Interviewer: The target is the penicillinase repressor of Bacillus licheniformis: MKKIPQISDAELEVMKVIWKHSSINTNEVIKELSKTSTWSPKTIQTMLLRLIKKGALNHHKEGRVFVYTPNIDESDYIEVKSHSFLNRFYNGTLNSMVLNFLENDQLSGEEINELYQILEEHKNRKKE

The starting design is a 94-residue minibinder: SKKAKKLKKKLKKFAKIIVDDVEPILKELGVDLEEFKFDVEIELELYEYKAEAFSDDADEEEVIELIIQFAEALIAIIIDFIDEAEEEEEEEEQ

Backbone model:
């Protein structure tokens, strides 16, 4: 059973189109995403290739066009997204960073150090 | 709207600050910076699109929440690239 790859919010928008259609070609993906994004067709093609590389998506040829199918289930991914690994002990840090940024248009050295601590704590937890 | 334009500018500036601060760490870890910056850019463009829906009378809490969501998304991208670099290093050591 494959490990479920991490999907960004941008990549999720692509996967939502794939899940909705079950099987869809490149031009149709571009058309659907033009309704919910400003990404160029070239950007979308790059996103599709990277989703295939990371194992979230499959493709095959039908004639001269690529057709994409999902390799991960939508329900499994939605559960992962709803459980942020960014939970209660640093949610206050993110709120503080954003409020200070809105007020001052910059982050302090202390807030940047707190970001590094979040990243370091993630590395330590993954060792378990 | 004017609020939407200001919000998009703030999203872009926030992304730049975060990327600039973490780029040295990612470079040291051997992360593909072009792939990283591509992922940040498409995420920023998504959130700029979301920001376009904001009217001038949008609730301030909605503005704050959008930027918090964007911050979470950027940190998740950074973590994904760090994890990939660590997995490659572990495979080489084996």
């Amino acid at each position: 059973m494959k490990k479920i790859p991490q999907i960004s919010d941008a990549e999720l928008e692509v996967m939502k189109v794939i899940w909705k259609h079950s099987s869809i070609n490149t031009n149709e993906v571009i058309k659907e995403l033009s309704k919910t994004s400003t990404w160029s067709p070239k950007t979308i093609q790059t996103m599709l290739l990277r989703l295939i590389k990371k194992g979230a998506l499959n493709h095959h040829k039908e004639g001269r066009v690529f057709v994409y199918t999902p390799n991960i289930d939508e329900s499994d991914y939605i559960e992962v997204k709803s459980h942020s690994f960014l939970n209660r002990f640093y949610n206050g840090t993110l709120n503080s960073m954003v409020l200070n940024f809105l007020e001052n248009d910059q982050l302090s050295g202390e807030e940047i150090n707190e970001l590094y601590q979040i990243l370091e704590e993630h590395k330590n937890r993954k060792k378990e | 709207s004017k609020k939407a334009k200001k919000l998009k500018k703030k999203l872009k500036k926030f992304a730049k600050i975060i990327v600039d601060d973490v780029e040295p760490i990612l470079k040291e870890l051997g992360v593909d910076l072009e792939e990283f910056k591509f992922d940040v850019e498409i995420e920023l463009e998504l959130y700029e699109y979301k920001a376009e829906a904001f009217s001038d009378d949008a609730d301030e809490e909605e503005v704050i929440e959008l930027i918090i969501q964007f911050a979470e998304a950027l940190i998740a991208i950074i973590i994904d690239f760090i994890d990939e670099a660590e997995e490659e290093e572990e495979e080489e050591e084996q």

Where do they meet?

Designer: Binder helix 2 lies against target D9, W39 and R50, while helices 1 and 3 cover a largely hydrophobic surface including target L94, F101 and L119. All structures and binding effects here are computed predictions, not laboratory measurements. Each trial alters the parent, the best design so far.

Interviewer: What does L to W at position 29 do?

Designer: L29, in helix 1, has no lasting target contact. The variant is predicted to bind about as well, so the parent stays. The tryptophan reaches target L119, E120 and K123, apparently without net benefit.

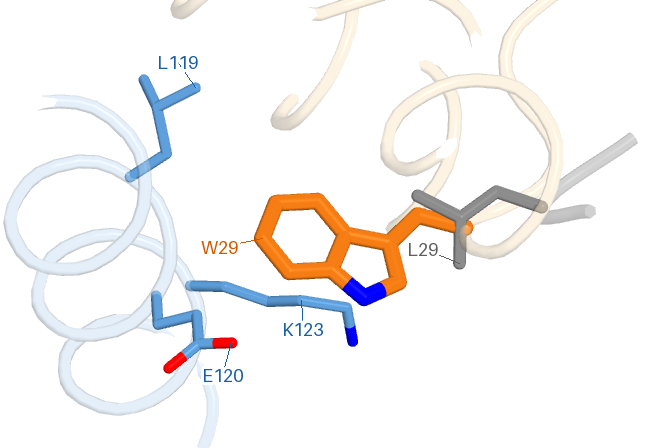
L to W at position 29 near target L119, E120 and K123, with the old side chain gray, the new orange and target residues blue. In every panel, a dashed line is a polar contact in that particular model; the text goes by what most predictions agree on, which may be fewer bonds.

Interviewer: And I to Q at position 68 with E to K at 72?

Designer: In helix 3, I68 touches target N95 and V98, and E72 touches target L94. The pair is predicted to bind better and becomes the parent. Both keep those contacts, and K72 adds hydrogen bonds to target N87 and N91. These may explain the gain, though neither substitution is tested alone.

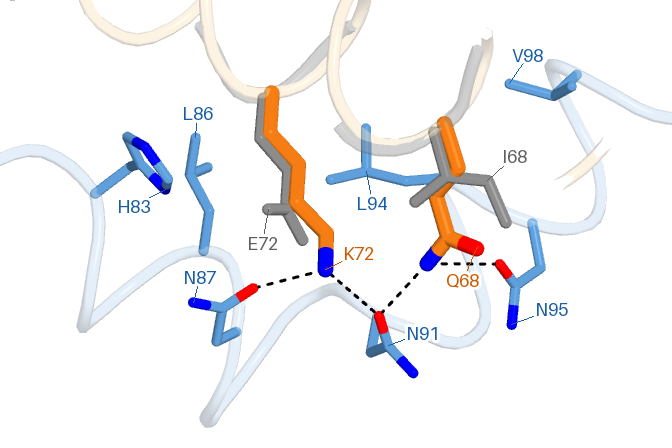
I to Q at position 68 and E to K at 72, near target N87, N91, L94, N95 and V98.

Interviewer: What about E to D at position 35?

Designer: E35, in helix 2, rests against target R50 and forms a salt bridge with target K53. Predicted binding is essentially unchanged, and E35 stays. The shorter acid pairs with R50 instead, probably an even trade.

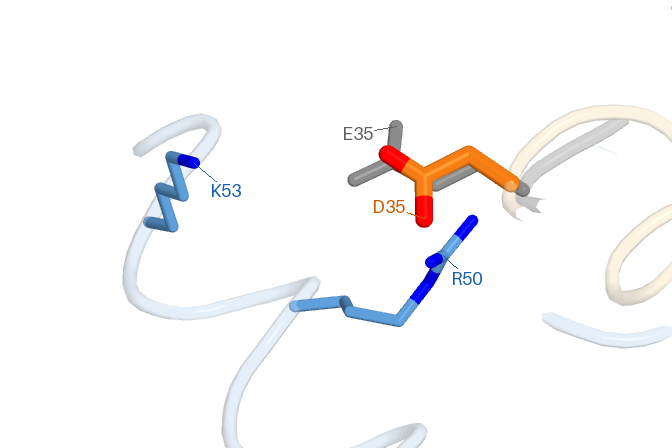
E to D at position 35, beside target R50 and K53.

Interviewer: And F to M at position 14?

Designer: F14, in helix 1, contacts target F101 and L107. This variant is predicted to bind worse. Methionine retains only F101, suggesting that the aromatic ring fills this hydrophobic patch better.

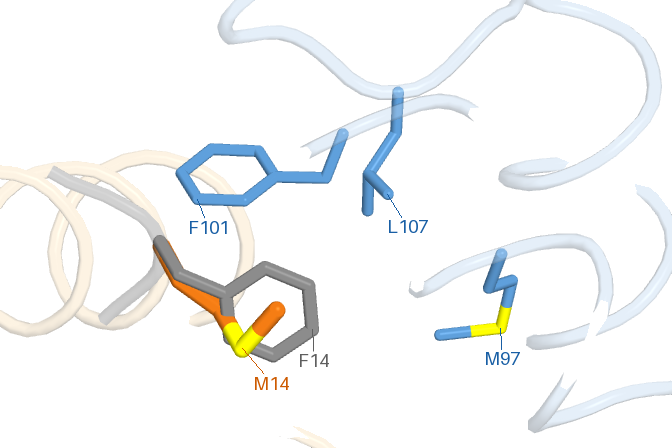
F to M at position 14, near target M97, F101 and L107.

Interviewer: Take I to Q at position 17, L to Y at 46, I to F at 67 and I to L at 79.

Designer: On the target, I17 touches F101 and L107; L46 touches D9, E13 and W39; I67 meets V98 and L102; and I79 meets F85, L119 and H122. The combination is predicted to bind worse. Y46 gains a hydrogen bond to target E13 and F67 reaches target F101, but Q17 loses F101. A polar group at that hydrophobic patch is one possible cost.

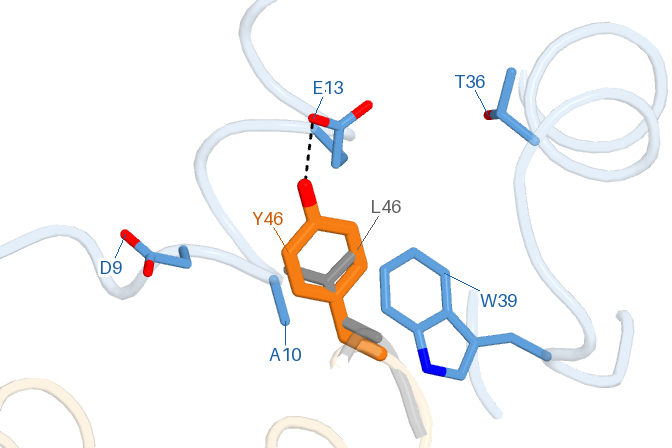
L to Y at position 46, near target D9, E13 and W39.

Interviewer: How about D to E at position 21, I to N at 77, D to H at 80 and D to N at 83?

Designer: D21 contacts target I112 and Y116, I77 target S8, and D80 target Q6. D83 bonds with target H122 and K126. This set is predicted to bind worse. E21 adds a hydrogen bond to Y116, but both asparagines only graze the target. Losing D83's hydrogen bond and salt bridge may contribute.

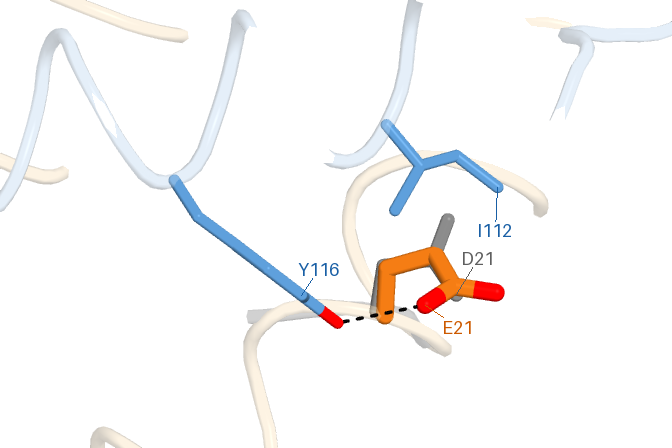
D to E at position 21, beside target I112 and Y116.

Interviewer: And K to L at position 10, L to N at 46, Y to H at 49 and I to V at 78?

Designer: K10 pairs with target D105 and touches F101 and L102. L46 sits against target D9, E13 and W39, Y49 against target K35 through S37, and I78 against target L119. The variant is predicted to bind far worse. It cannot be placed reliably on the target, so there are no contacts to explain the loss.

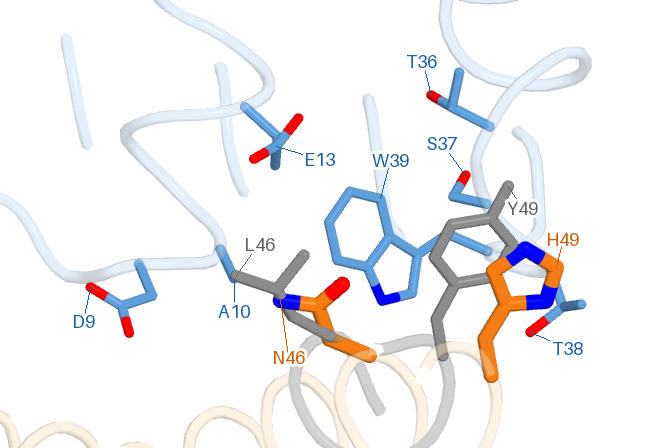
L to N at position 46 and Y to H at 49, with target D9, E13, T36 and W39.

Interviewer: What of I to L at position 17, L to Y at 46, Y to H at 49 and I to L at 75?

Designer: I17, L46 and Y49 start as described, and I75 contacts target L86, L94 and L115. This design is predicted to bind far worse. Y46 again bonds to target E13, H49 shifts a hydrogen bond from the backbone of target K35 to that of T36, and L75 trades target L115 for Y90. Helix 2 may fit less well, but the contacts hardly explain so large a drop.

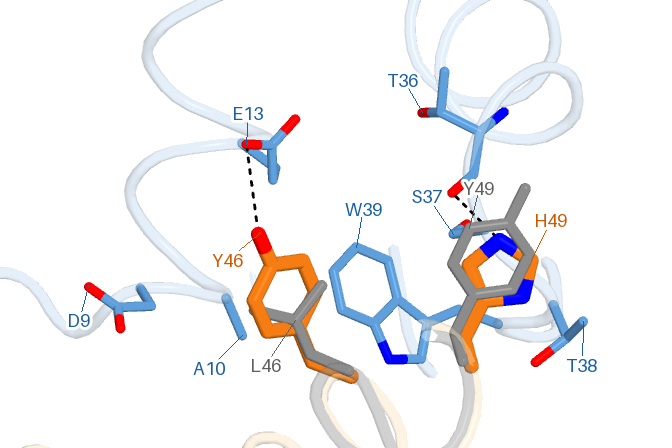
L to Y at position 46 and Y to H at 49, near target E13 and T36 through W39.

Interviewer: What does A to E at position 76 do?

Designer: A76, in helix 3, only brushes target L86. The variant is predicted to bind better and is carried forward. Glutamate lies against L86 and forms a salt bridge with target K81, so both length and charge plausibly help.

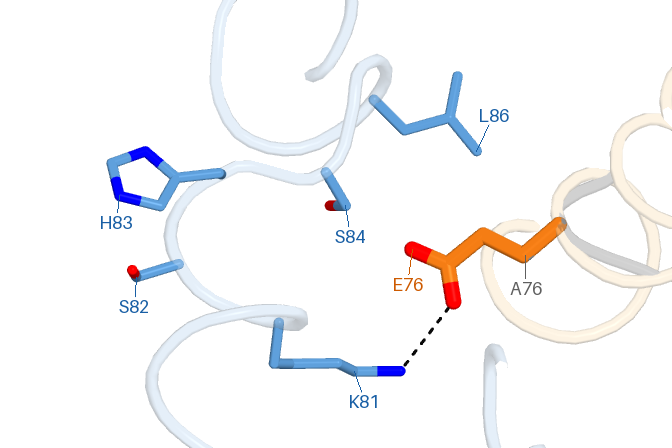
A to E at position 76, near target K81, S84 and L86.

Interviewer: And D to W at position 21, E to W at 43, Y to N at 47 and K to D at 72?

Designer: D21 contacts target I112 and Y116. E43 hydrogen-bonds to target S8, D9 and A10, Y47 to target D9, and K72 to target N87. The result is predicted to bind worse. W21 adds hydrophobic contacts, but the other positions lose those hydrogen bonds, which probably outweighs the extra packing.

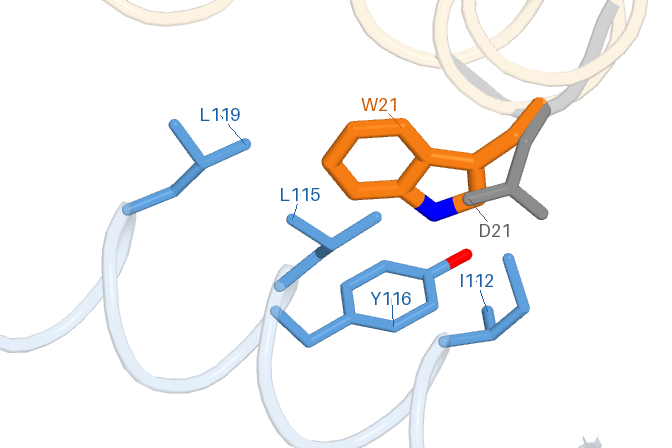
D to W at position 21, near target I112, L115, Y116 and L119.

Interviewer: How about F to H at position 81?

Designer: F81, in helix 3, scarcely reaches target R50. The variant is predicted to bind about equally well, and the parent stays. Histidine is just as peripheral, which likely explains the tolerance.

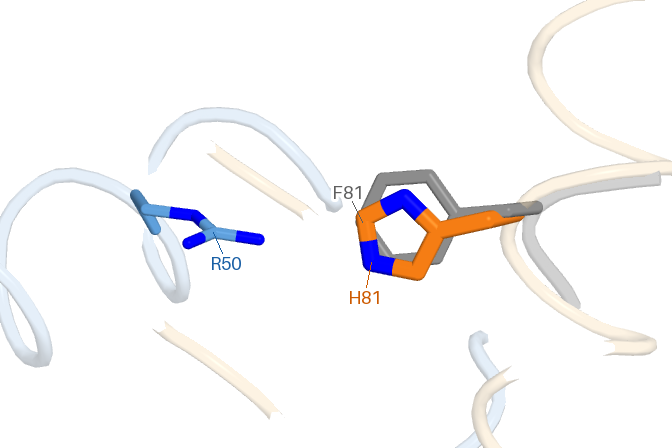
F to H at position 81, near target R50.

Interviewer: Take D to K at position 21, I to L at both 75 and 79, and F to H at 81.

Designer: On the target, D21 contacts I112 and Y116, I75 meets L86, L94 and L115, I79 touches H122, and F81 skims R50. This combination is predicted to bind better and becomes the parent. K21 keeps the same partners, and H81 has no stable one. L75 adds target I118, while L79 adds target L86 and L119. Fuller hydrophobic packing is a plausible reason, though no single substitution can take the credit.

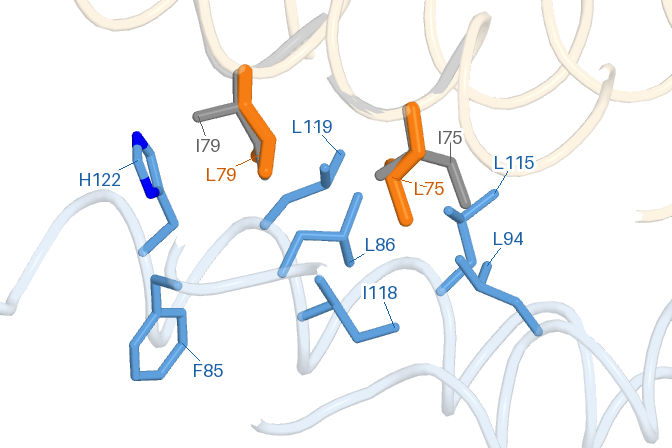
I to L at positions 75 and 79, among target L86, L94, I118, L119 and H122.

Interviewer: What about D to E at position 39, I to M at 42, I to H at 67 and Q to N at 68?

Designer: D39 pairs with target R50, and I42 nestles among target A10, W39 and M47. I67 touches target V98 and L102, and Q68 target N95 and V98. The set is predicted to bind far worse. E39 switches to target K54, M42 trades target A10 for T43, and N68 bonds to N95. The lost R50 bridge could matter, as could polar H67 lying against hydrophobic residues.

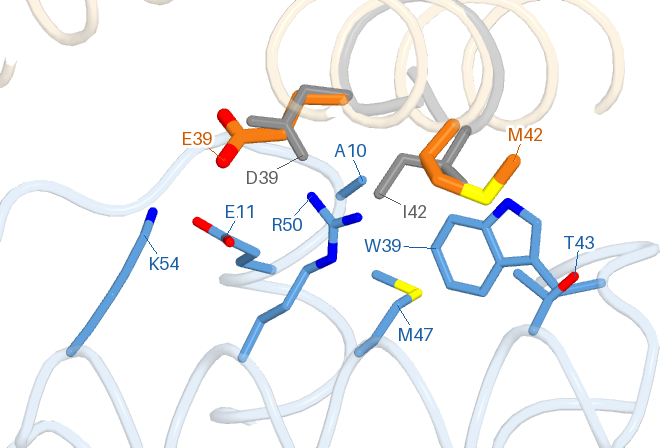
D to E at position 39 and I to M at 42, near target W39, M47, R50 and K54.

Interviewer: And I to K at position 25, F to Q at 38, and L to F at both 46 and 79?

Designer: On the target, I25 touches Y116; F38 covers T43, T46, M47 and R50; L46 adjoins W39; and L79 meets L86, L119 and H122. This variant is predicted to bind far worse. K25 leaves Y116 to pair with target E120, and Q38 keeps only T46. Both new phenylalanines retain the old contacts, so lost packing at 25 and 38 is a reasonable suspect.

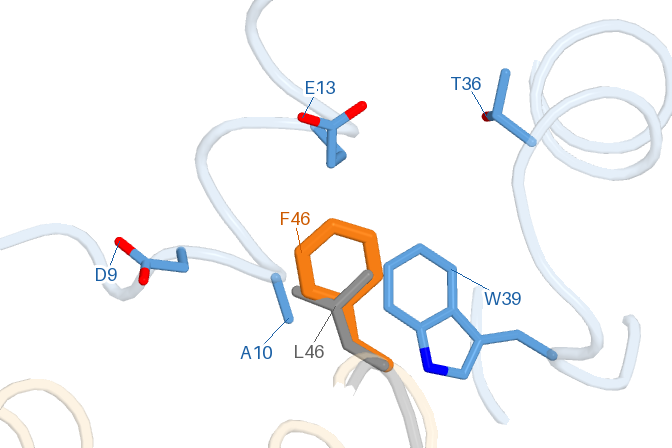
L to F at position 46, near target D9, A10, E13 and W39.

Interviewer: What of E to M at position 35 with Y to S at 49?

Designer: E35 contacts target R50 and K53. Y49 bonds to the backbone of target K35 and lies on target T36 and S37. The pair is predicted to bind worse. M35 loses the K53 salt bridge and little S49 hardly reaches the target; either could be responsible.

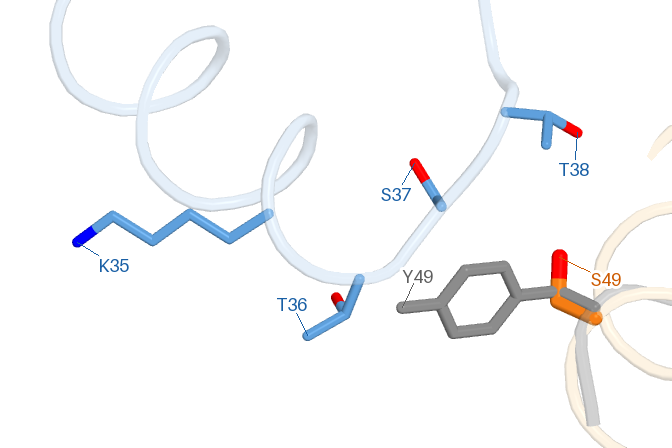
Y to S at position 49, near target K35 through T38.

Interviewer: Which design comes out best?

Designer: The one carrying K21, Q68, K72, L75, E76, L79 and H81, which is predicted to bind far better than the start: SKKAKKLKKKLKKFAKIIVDKVEPILKELGVDLEEFKFDVEIELELYEYKAEAFSDDADEEEVIELIQQFAKALLEIILDHIDEAEEEEEEEEQ

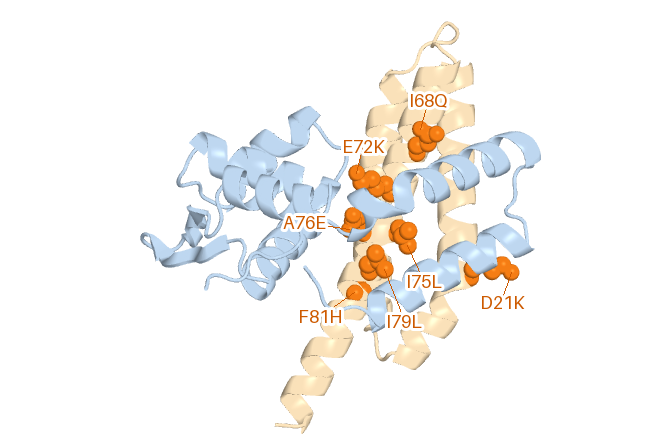
The final complex, with the target pale blue, the binder pale orange and side chains that differ from the start as orange spheres.

Interviewer: So what does this target want from a binder?

Designer: The predictions favor hydrophobic side chains at binder positions 14, 17 and 67 around target F101 and L102, with phenylalanine over methionine at 14. On helix 3 they favor leucines at 75 and 79, bordered by the long polar side chains of Q68, K72 and E76. On helix 2 they favor packing from F38, I42, L46 and Y49, hydrogen bonds from E43 and Y47, and acids at 35 and 39 facing target R50 and K53. Binder positions 29 and 81 look tolerant.

Much of this rests on grouped substitutions, but the predictions argue against making the packing positions polar, shrinking Y49, replacing L46, or trading hydrogen bonds for bulk.